Designing a nanobody against a c-type cytochrome

The target is a c-type cytochrome from a Chloroflexota bacterium.

Target sequence: MLSATAKWGFALILVLLLTGCADWSEFSRRVENPYPGDVAVVARGNTLYVAQGCAVCHGEKGAGNGPEAARLPVPPPDFTNRERMITRSDPDLFWAIVRGRERGQMPAYAEKLSENEIWDLVNYLRSLYQ

Starting nanobody, numbered sequentially along the chain: QVQLQESGGGLVQAGGSLRLSCAASEHTYKVLFMGWFRQAPGKEREFVAAIRAGGGSTYYADSVKGRFTISRDNAKRTQYLQMSSLKPEDTAVYYCAAMYLVTRGGYTEIKDYWGQGTQVTVSS

Modelled complex:
């Protein structure tokens, strides 16, 4: 009655305690997209995508085929790929723009763009696979 | 390299208020977000509140929304958590946290720093 079930439950509790170290991930998930799919937001995002030079790596249509893409150690994502894009949450996209990617493959935009402007970009990226 | 120091914890009766402060040591890194987390005995540390350093946007866990207010004084490198309408379930060790953006040679890195924690106890 208590042997196997108790051991599995105990192990799960231990794993949670060992892996439950606090980090910003919970906060990160609470940063929700305030205007999902809003047409005006998407239009502003398009303007920012161009102005910030995102196309140099991601391509003018977001296909990951920009002129500098081949020089990157990891290919830029293809935002036109619906199956790939729907596995990423809006907060995941937001934080990728905020933080950038390792080794400067994608610059951090936390200092360059406001939170609302980063959401404009997220909504624009979502429009590219629609 | 960054040291965060909390103050303002203590014992308070239910319905009461406390203001927590967190001061950061002098440093050259750019702060992106500052926040508060808490951990009650036997539970995982949980998010309480955060504030964006540049724009002042604030974020709250549902359990504290409307009762807690986070703010920041950039000149003093200090953030505050004003806690009101305190409940026994708010009893925990409260940790100050900061997310820093470090850019060097075209590379970007996020570093998280944590304070030592301050005890808040809400008696019924």
């Amino acid at each position: 009655m208590l042997s196997a079930t108790a051991k599995w439950g105990f192990a799960l509790i231990l794993v949670l305690l060992l892996t439950g170290c606090a980090d910003w991930s919970e906060f990160s998930r609470r940063v929700e997209n305030p205007y999902p799919g809003d047409v005006a937001v998407v239009a502003r995002g398009n303007t920012l995508y161009v102005a910030q030079g995102c196309a140099v790596c991601h391509g003018e249509k977001g296909a990951g085929n920009g002129p500098e893409a081949a020089r990157l150690p990891v290919p830029p994502p293809d935002f036109t790929n619906r199956e790939r894009m729907i596995t990423r949450s809006d907060p995941d996209l937001f934080w990728a723009i905020v933080r950038g990617r390792e080794r400067g493959q994608m610059p951090a935009y936390a200092e360059k763009l406001s939170e609302n402007e980063i959401w404009d970009l997220v909504n624009y990226l979502r429009s590219l696979y629609q | 390299q960054v040291q965060l120091q909390e103050s303002g914890g203590g014992l308070v009766q239910a319905g009461g208020s406390l203001r927590l402060s967190c001061a950061a040591s002098e440093h050259t890194y750019k702060v992106l977000f500052m926040g508060w987390f808490r951990q009650a005995p036997g539970k995982e540390r949980e998010f309480v509140a955060a504030i964006r350093a540049g724009g002042g946007s604030t974020y709250y866990a549902d359990s504290v929304k409307g009762r807690f207010t986070i703010s920041r004084d950039n000149a003093k490198r200090t953030q505050y958590l004003q806690m009101s309408s305190l409940k026994p379930e708010d009893t925990a060790v409260y940790y100050c946290a900061a997310m820093y953006l470090v850019t060097r040679g075209g590379y970007t890195e996020i570093k998280d720093y944590w304070g030592q924690g301050t005890q808040v106890t809400v008696s019924s």

All structures and outcomes here are computed rather than measured, with each effect judged by comparing predicted interfaces.

True or false: a variant with S57P and Y59R in CDR2 is predicted to bind about as well as the starting design, our first template? False; it is predicted to bind worse. Both original residues hydrogen-bond to target E115, and Y59 also lies against target F27 and V31. Proline lacks serine's hydroxyl and arginine lacks tyrosine's ring, so either could be responsible. The variant has no reliable pose and is dropped.

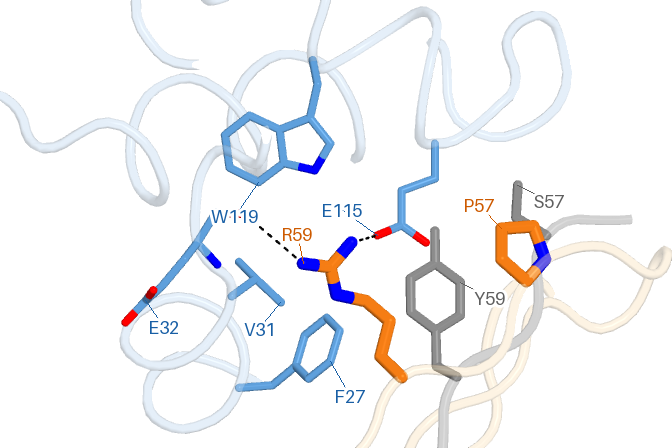
Y59R and S57P near target F27, V31 and E115, with old side chains gray, new ones orange and target residues blue. These views use one predicted model apiece and draw its polar contacts as dashes; only those that persist from model to model count as bonds in the text.

Does the model give a gain, a loss or no change from S57G in CDR2 with L101R, Y107R and I110R in CDR3? A loss. In the template, L101, Y107 and I110 touch target E111, R103 and R99 respectively. Two of the new arginines would therefore face target arginines, which may repel them, but no dependable pose emerges to confirm this.

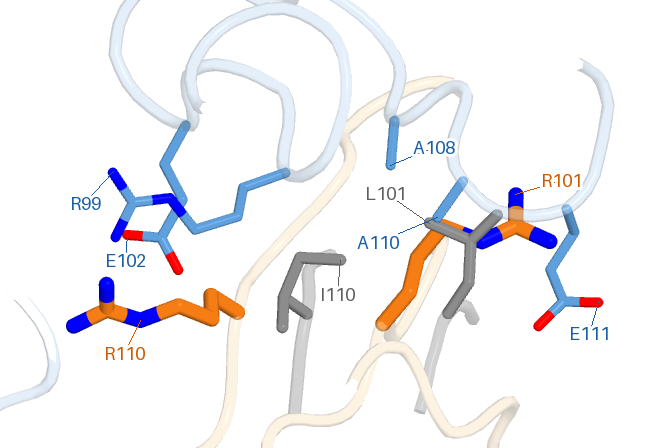
I110R and L101R beside target R99, E102 and E111.

Would F33G in CDR1 with G106E in CDR3 be expected to mature affinity? No, predicted affinity erodes. Binder F33 nestles against target W24, F27 and W95, whereas G106 has no steady partner. Stripping the side chain from that aromatic patch is the likelier cause, though the mutations come together and the variant's placement is uncertain.

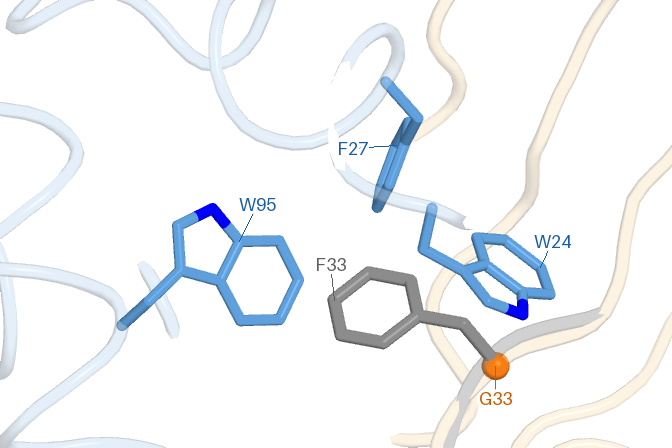
F33G, laid onto the template's pose, with target W24, F27 and W95.

How does G106N alone affect predicted recognition of the target? Recognition looks essentially the same. Neither glycine nor asparagine keeps a contact from this CDR3 position. Binder E109 comes near the like-charged target E102 at no evident cost, and the template stays.

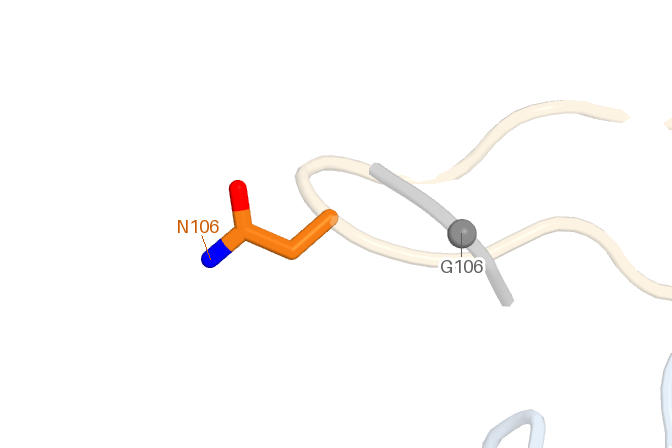
G106N, with no target residue close enough to be drawn.

Is it true that G35F in CDR1, A50Y in CDR2, and M99T and D112A in CDR3 leave predicted binding about equal? No, the variant is modelled as binding worse. Binder G35 grazes target W24, A50 touches F27, M99 rests on W24 and W95, and D112 hydrogen-bonds to W24. Two new rings may crowd this patch while the shorter side chains give up contacts, but without a trustworthy pose the causes cannot be separated.

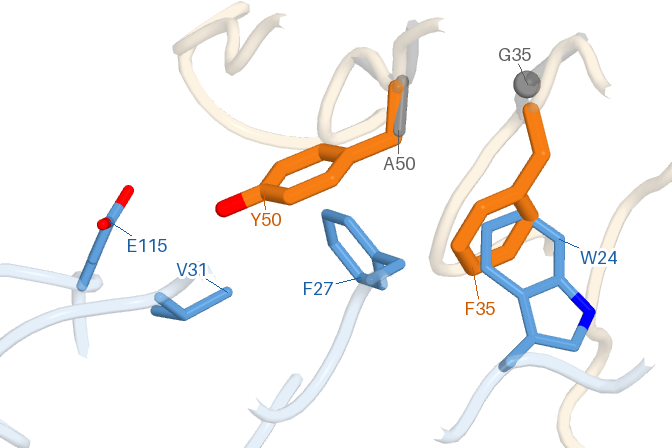
A50Y and G35F, laid onto the template's pose, near target W24 and F27.

Gain, loss or no change from R52L in CDR2 with M99E in CDR3? A predicted gain. Binder R52 hydrogen-bonds to the backbone of target A110 and L113; in a shifted pose, leucine instead meets F94 and W95 and still touches E115. Binder position 99 trades its contacts with W24 and W95 for a salt bridge to target R99. Leucine suits aromatic neighbours and glutamate complements arginine, so both may contribute. This variant becomes the template.

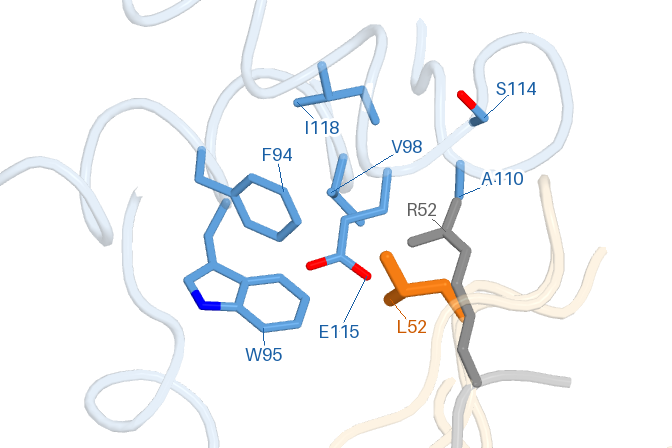
R52L among target F94, W95, V98 and E115.

Would L32Q in CDR1, G54A and Y59L in CDR2, and T108R in CDR3 count as affinity-maturing? No, computed affinity falls. Binder L32 touches target R99 and A110, G54 shares a backbone hydrogen bond with A110, and T108 only brushes E102. Y59L removes both the ring against target F27 and V31 and the hydroxyl bonded to E115. With no settled pose, no single mutation can be blamed.

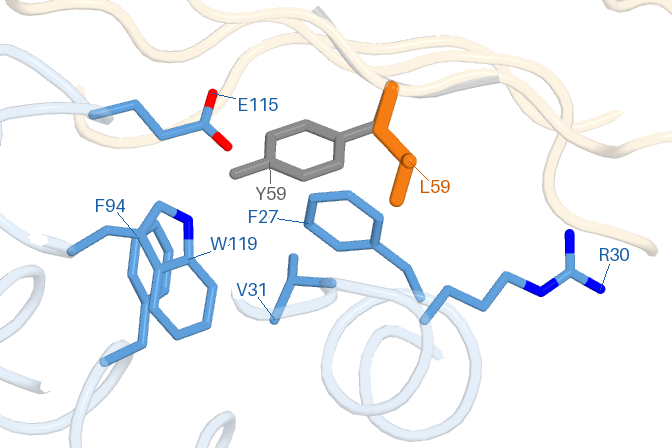
Y59L, laid onto the template's pose, near target F27, V31 and E115.

What does M34S in CDR1 do to modelled recognition? Recognition improves. Methionine and serine both make only glancing contact with target W24, so direct contacts do not explain it. The pose shifts, bringing binder L32 onto target V98, binder F47 onto E26 and binder L52 onto F27, while some other contacts lapse. This position usually points into the nanobody's core, so the effect may be indirect. M34S joins the template.

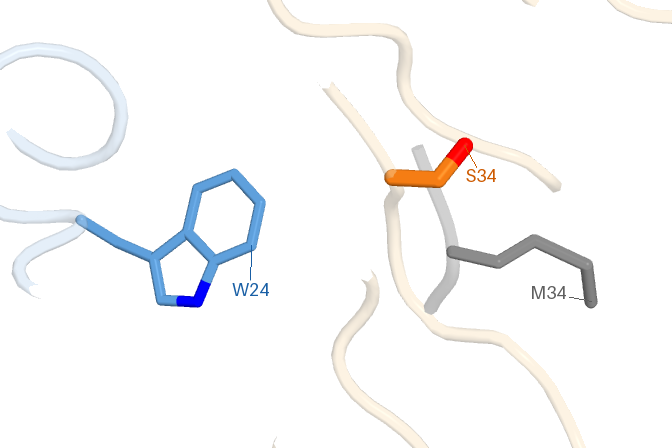
M34S beside target W24.

True or false: the CDR2 variant S57L and the template are expected to bind about equally? False; the variant is expected to bind worse. Binder S57 now has no steady contact, whereas leucine reaches target F27, V31, F94, W95 and E115. However, the pose moves, and binder L52 loses F27 while binder K30 loses E111. Leucine may be competing for a surface L52 already covers, so added contacts need not mean a better fit.

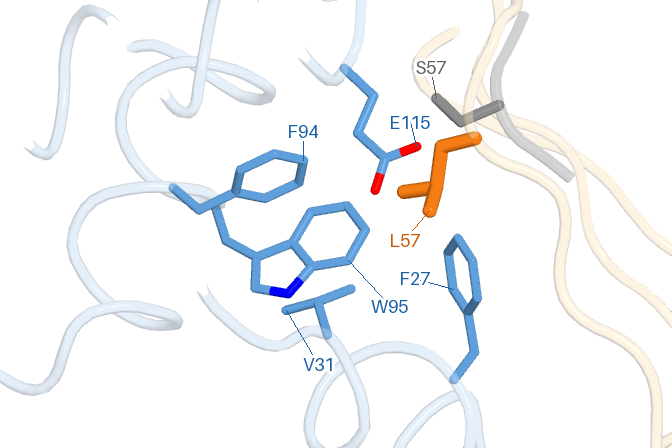
S57L with target F27, V31, F94, W95 and E115.

Is there a gain, a loss or no change from G35D in CDR1, L52F and G55L in CDR2, and L101Y in CDR3? A large predicted loss. Binder G35 lies by target W24, L52 fits against F27, W95 and E115, the G55 backbone bonds to E115, and L101 touches A108 and E111. Every replacement is bigger, and aspartate puts a charge near an aromatic ring. Crowding is plausible, although the model cannot place the variant convincingly.

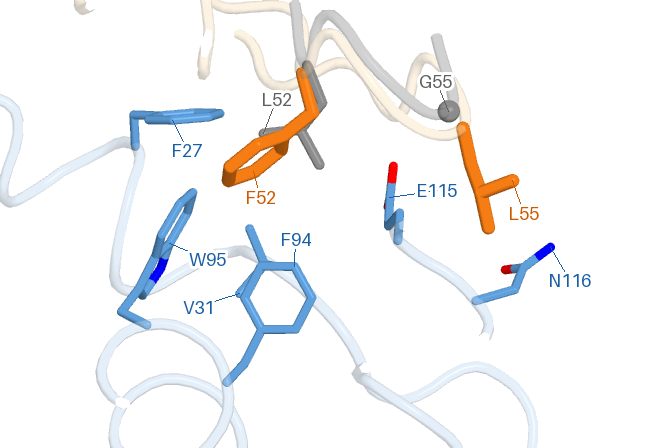
L52F and G55L, laid onto the template's pose, near target F27, W95 and E115.

Would E99T in CDR3 be predicted to mature affinity? No, predicted affinity erodes sharply. Threonine gains a hydrogen bond to target W24 but gives up the salt bridge to target R99. Since this is the only mutation, it suggests that the charge pair matters greatly and that a short neutral side chain cannot replace it. The template keeps E99.

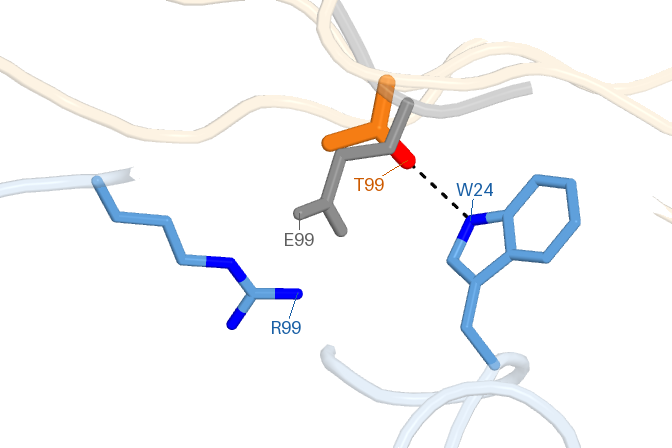
E99T near target W24 and R99.

What happens to computed recognition with F33M in CDR1 and S57G in CDR2? It looks essentially the same. Methionine covers target W24, F27 and W95 just as phenylalanine does, suggesting that a flexible hydrophobic chain can stand in for the ring. Binder position 57 goes from no steady contact to skimming target E115. The pose shifts, and the template is retained.

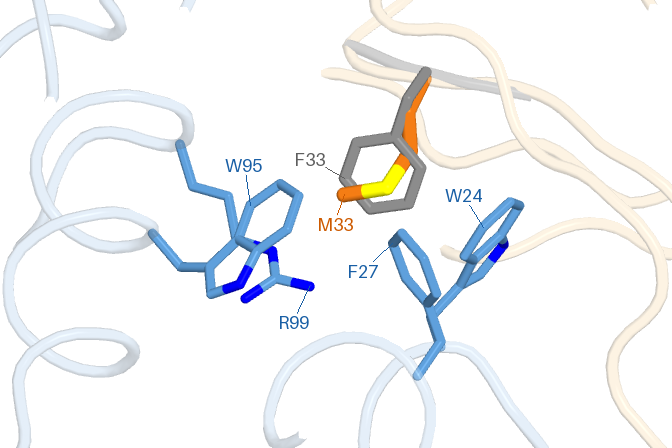
F33M against target W24, F27 and W95.

Is it true that Y107W in CDR3 leaves predicted binding about equal to the template's? True. Neither ring holds a steady contact in this pose, so the larger one apparently has nothing to offer. Binder L101 loses its contact with target E111 without a clear penalty, and the mutation is not kept.

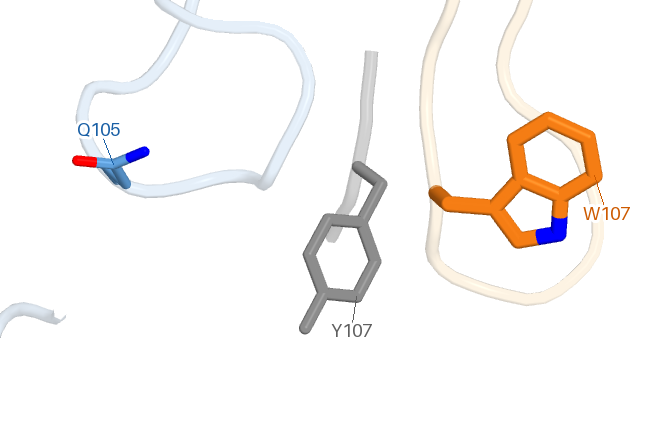
Y107W near target Q105.

Gain, loss or no change from G56S and S57G in CDR2? A gain, according to the model. Binder G56 scarcely reaches target E115, but serine sits against it and hydrogen-bonds through both backbone and side chain. Position 57 has no steady partner before or after. A hydroxyl suits a carboxylate, making G56S the likelier contributor, though glycine next door may help the loop adjust. Both enter the template.

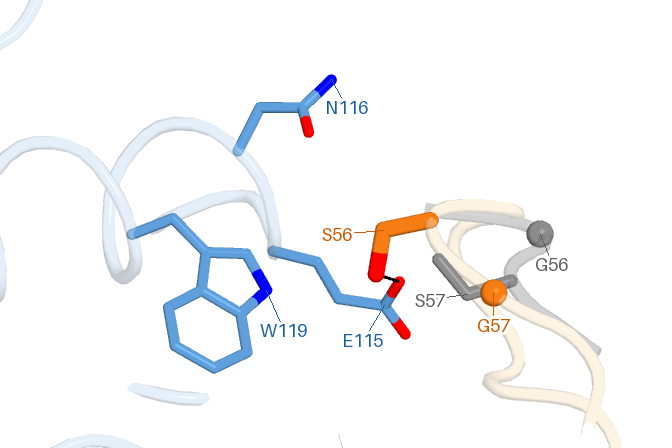
G56S and S57G near target E115, N116 and W119.

Would F33M in CDR1, G54S and T58A in CDR2, and Y107R in CDR3 be considered affinity-maturing? Yes, predicted affinity rises. Binder S54 keeps glycine's backbone hydrogen bond to target E115 and adds one from its hydroxyl, while binder G55 and S56 lose their backbone bonds to it. M33 preserves the contacts with target W24, F27 and W95, and positions 58 and 107 stay clear of the target. The new bond is an appealing explanation, but no mutation is isolated. All four are carried forward.

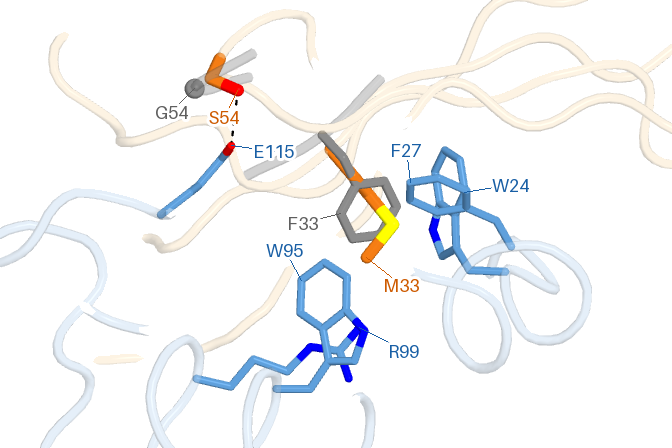
F33M and G54S with target W24, F27, W95 and E115.

How does S54N in CDR2 affect predicted recognition? Recognition suffers badly. Binder S54 holds target E115 through backbone and side chain; asparagine instead bonds to the backbone of A110 and L113 and touches E111. The pose shifts, and binder K30, L32 and F47 each lose a contact. The longer amide seems unable to reproduce serine's close fit, so S54 stays.

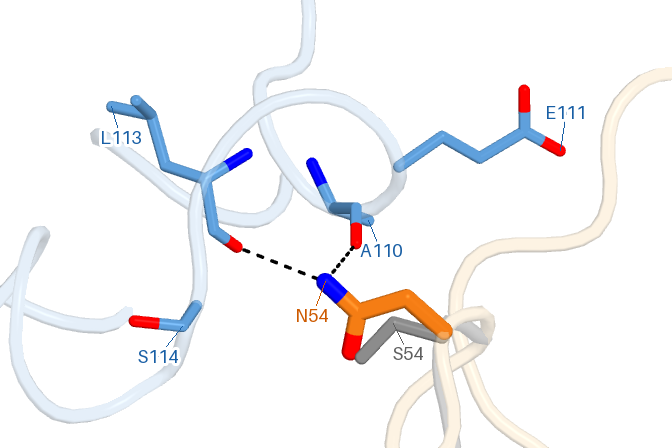
S54N near target A110, E111 and L113.

The best design carries F33M, M34S, R52L, G54S, G56S, S57G, T58A, M99E and Y107R. It has a confidently modelled interface and is predicted to bind far better than the start.

Final sequence: QVQLQESGGGLVQAGGSLRLSCAASEHTYKVLMSGWFRQAPGKEREFVAAILASGSGAYYADSVKGRFTISRDNAKRTQYLQMSSLKPEDTAVYYCAAEYLVTRGGRTEIKDYWGQGTQVTVSS

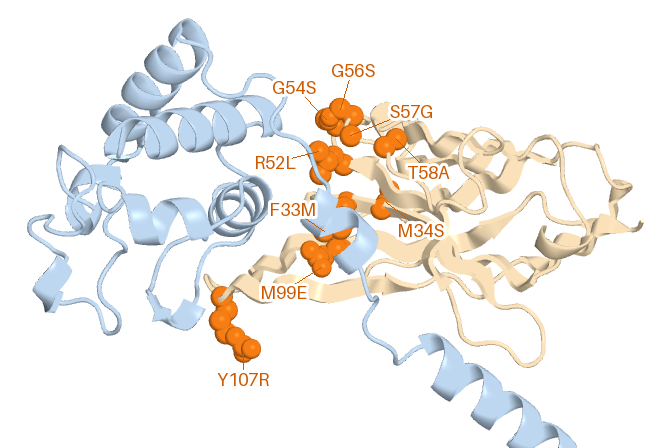
The final complex, with the target pale blue, the binder pale orange and side chains that differ from the start shown as orange spheres.

So what does this target want from a binder? The predictions favor hydrophobic cover for its W24, F27, F94 and W95, supplied by methionine or phenylalanine at binder position 33 and leucine at 52, with small residues at 35 and 50. They favor glutamate at binder position 99 to pair with target R99, and serine at 54 to hydrogen-bond with target E115. Serine at 34 helps, apparently indirectly. Binder Y59 bonds to target R30 in the final model and binder D112 to W24; both look worth keeping, though neither is tested alone.

The clearest things to avoid are threonine at binder position 99, asparagine at 54 and leucine at 57. Glycine at 33, extra bulk against the aromatic patch and arginines facing target arginines are also suspect, but only from combined mutations. The single substitutions tried at binder positions 106 and 107 make little predicted difference.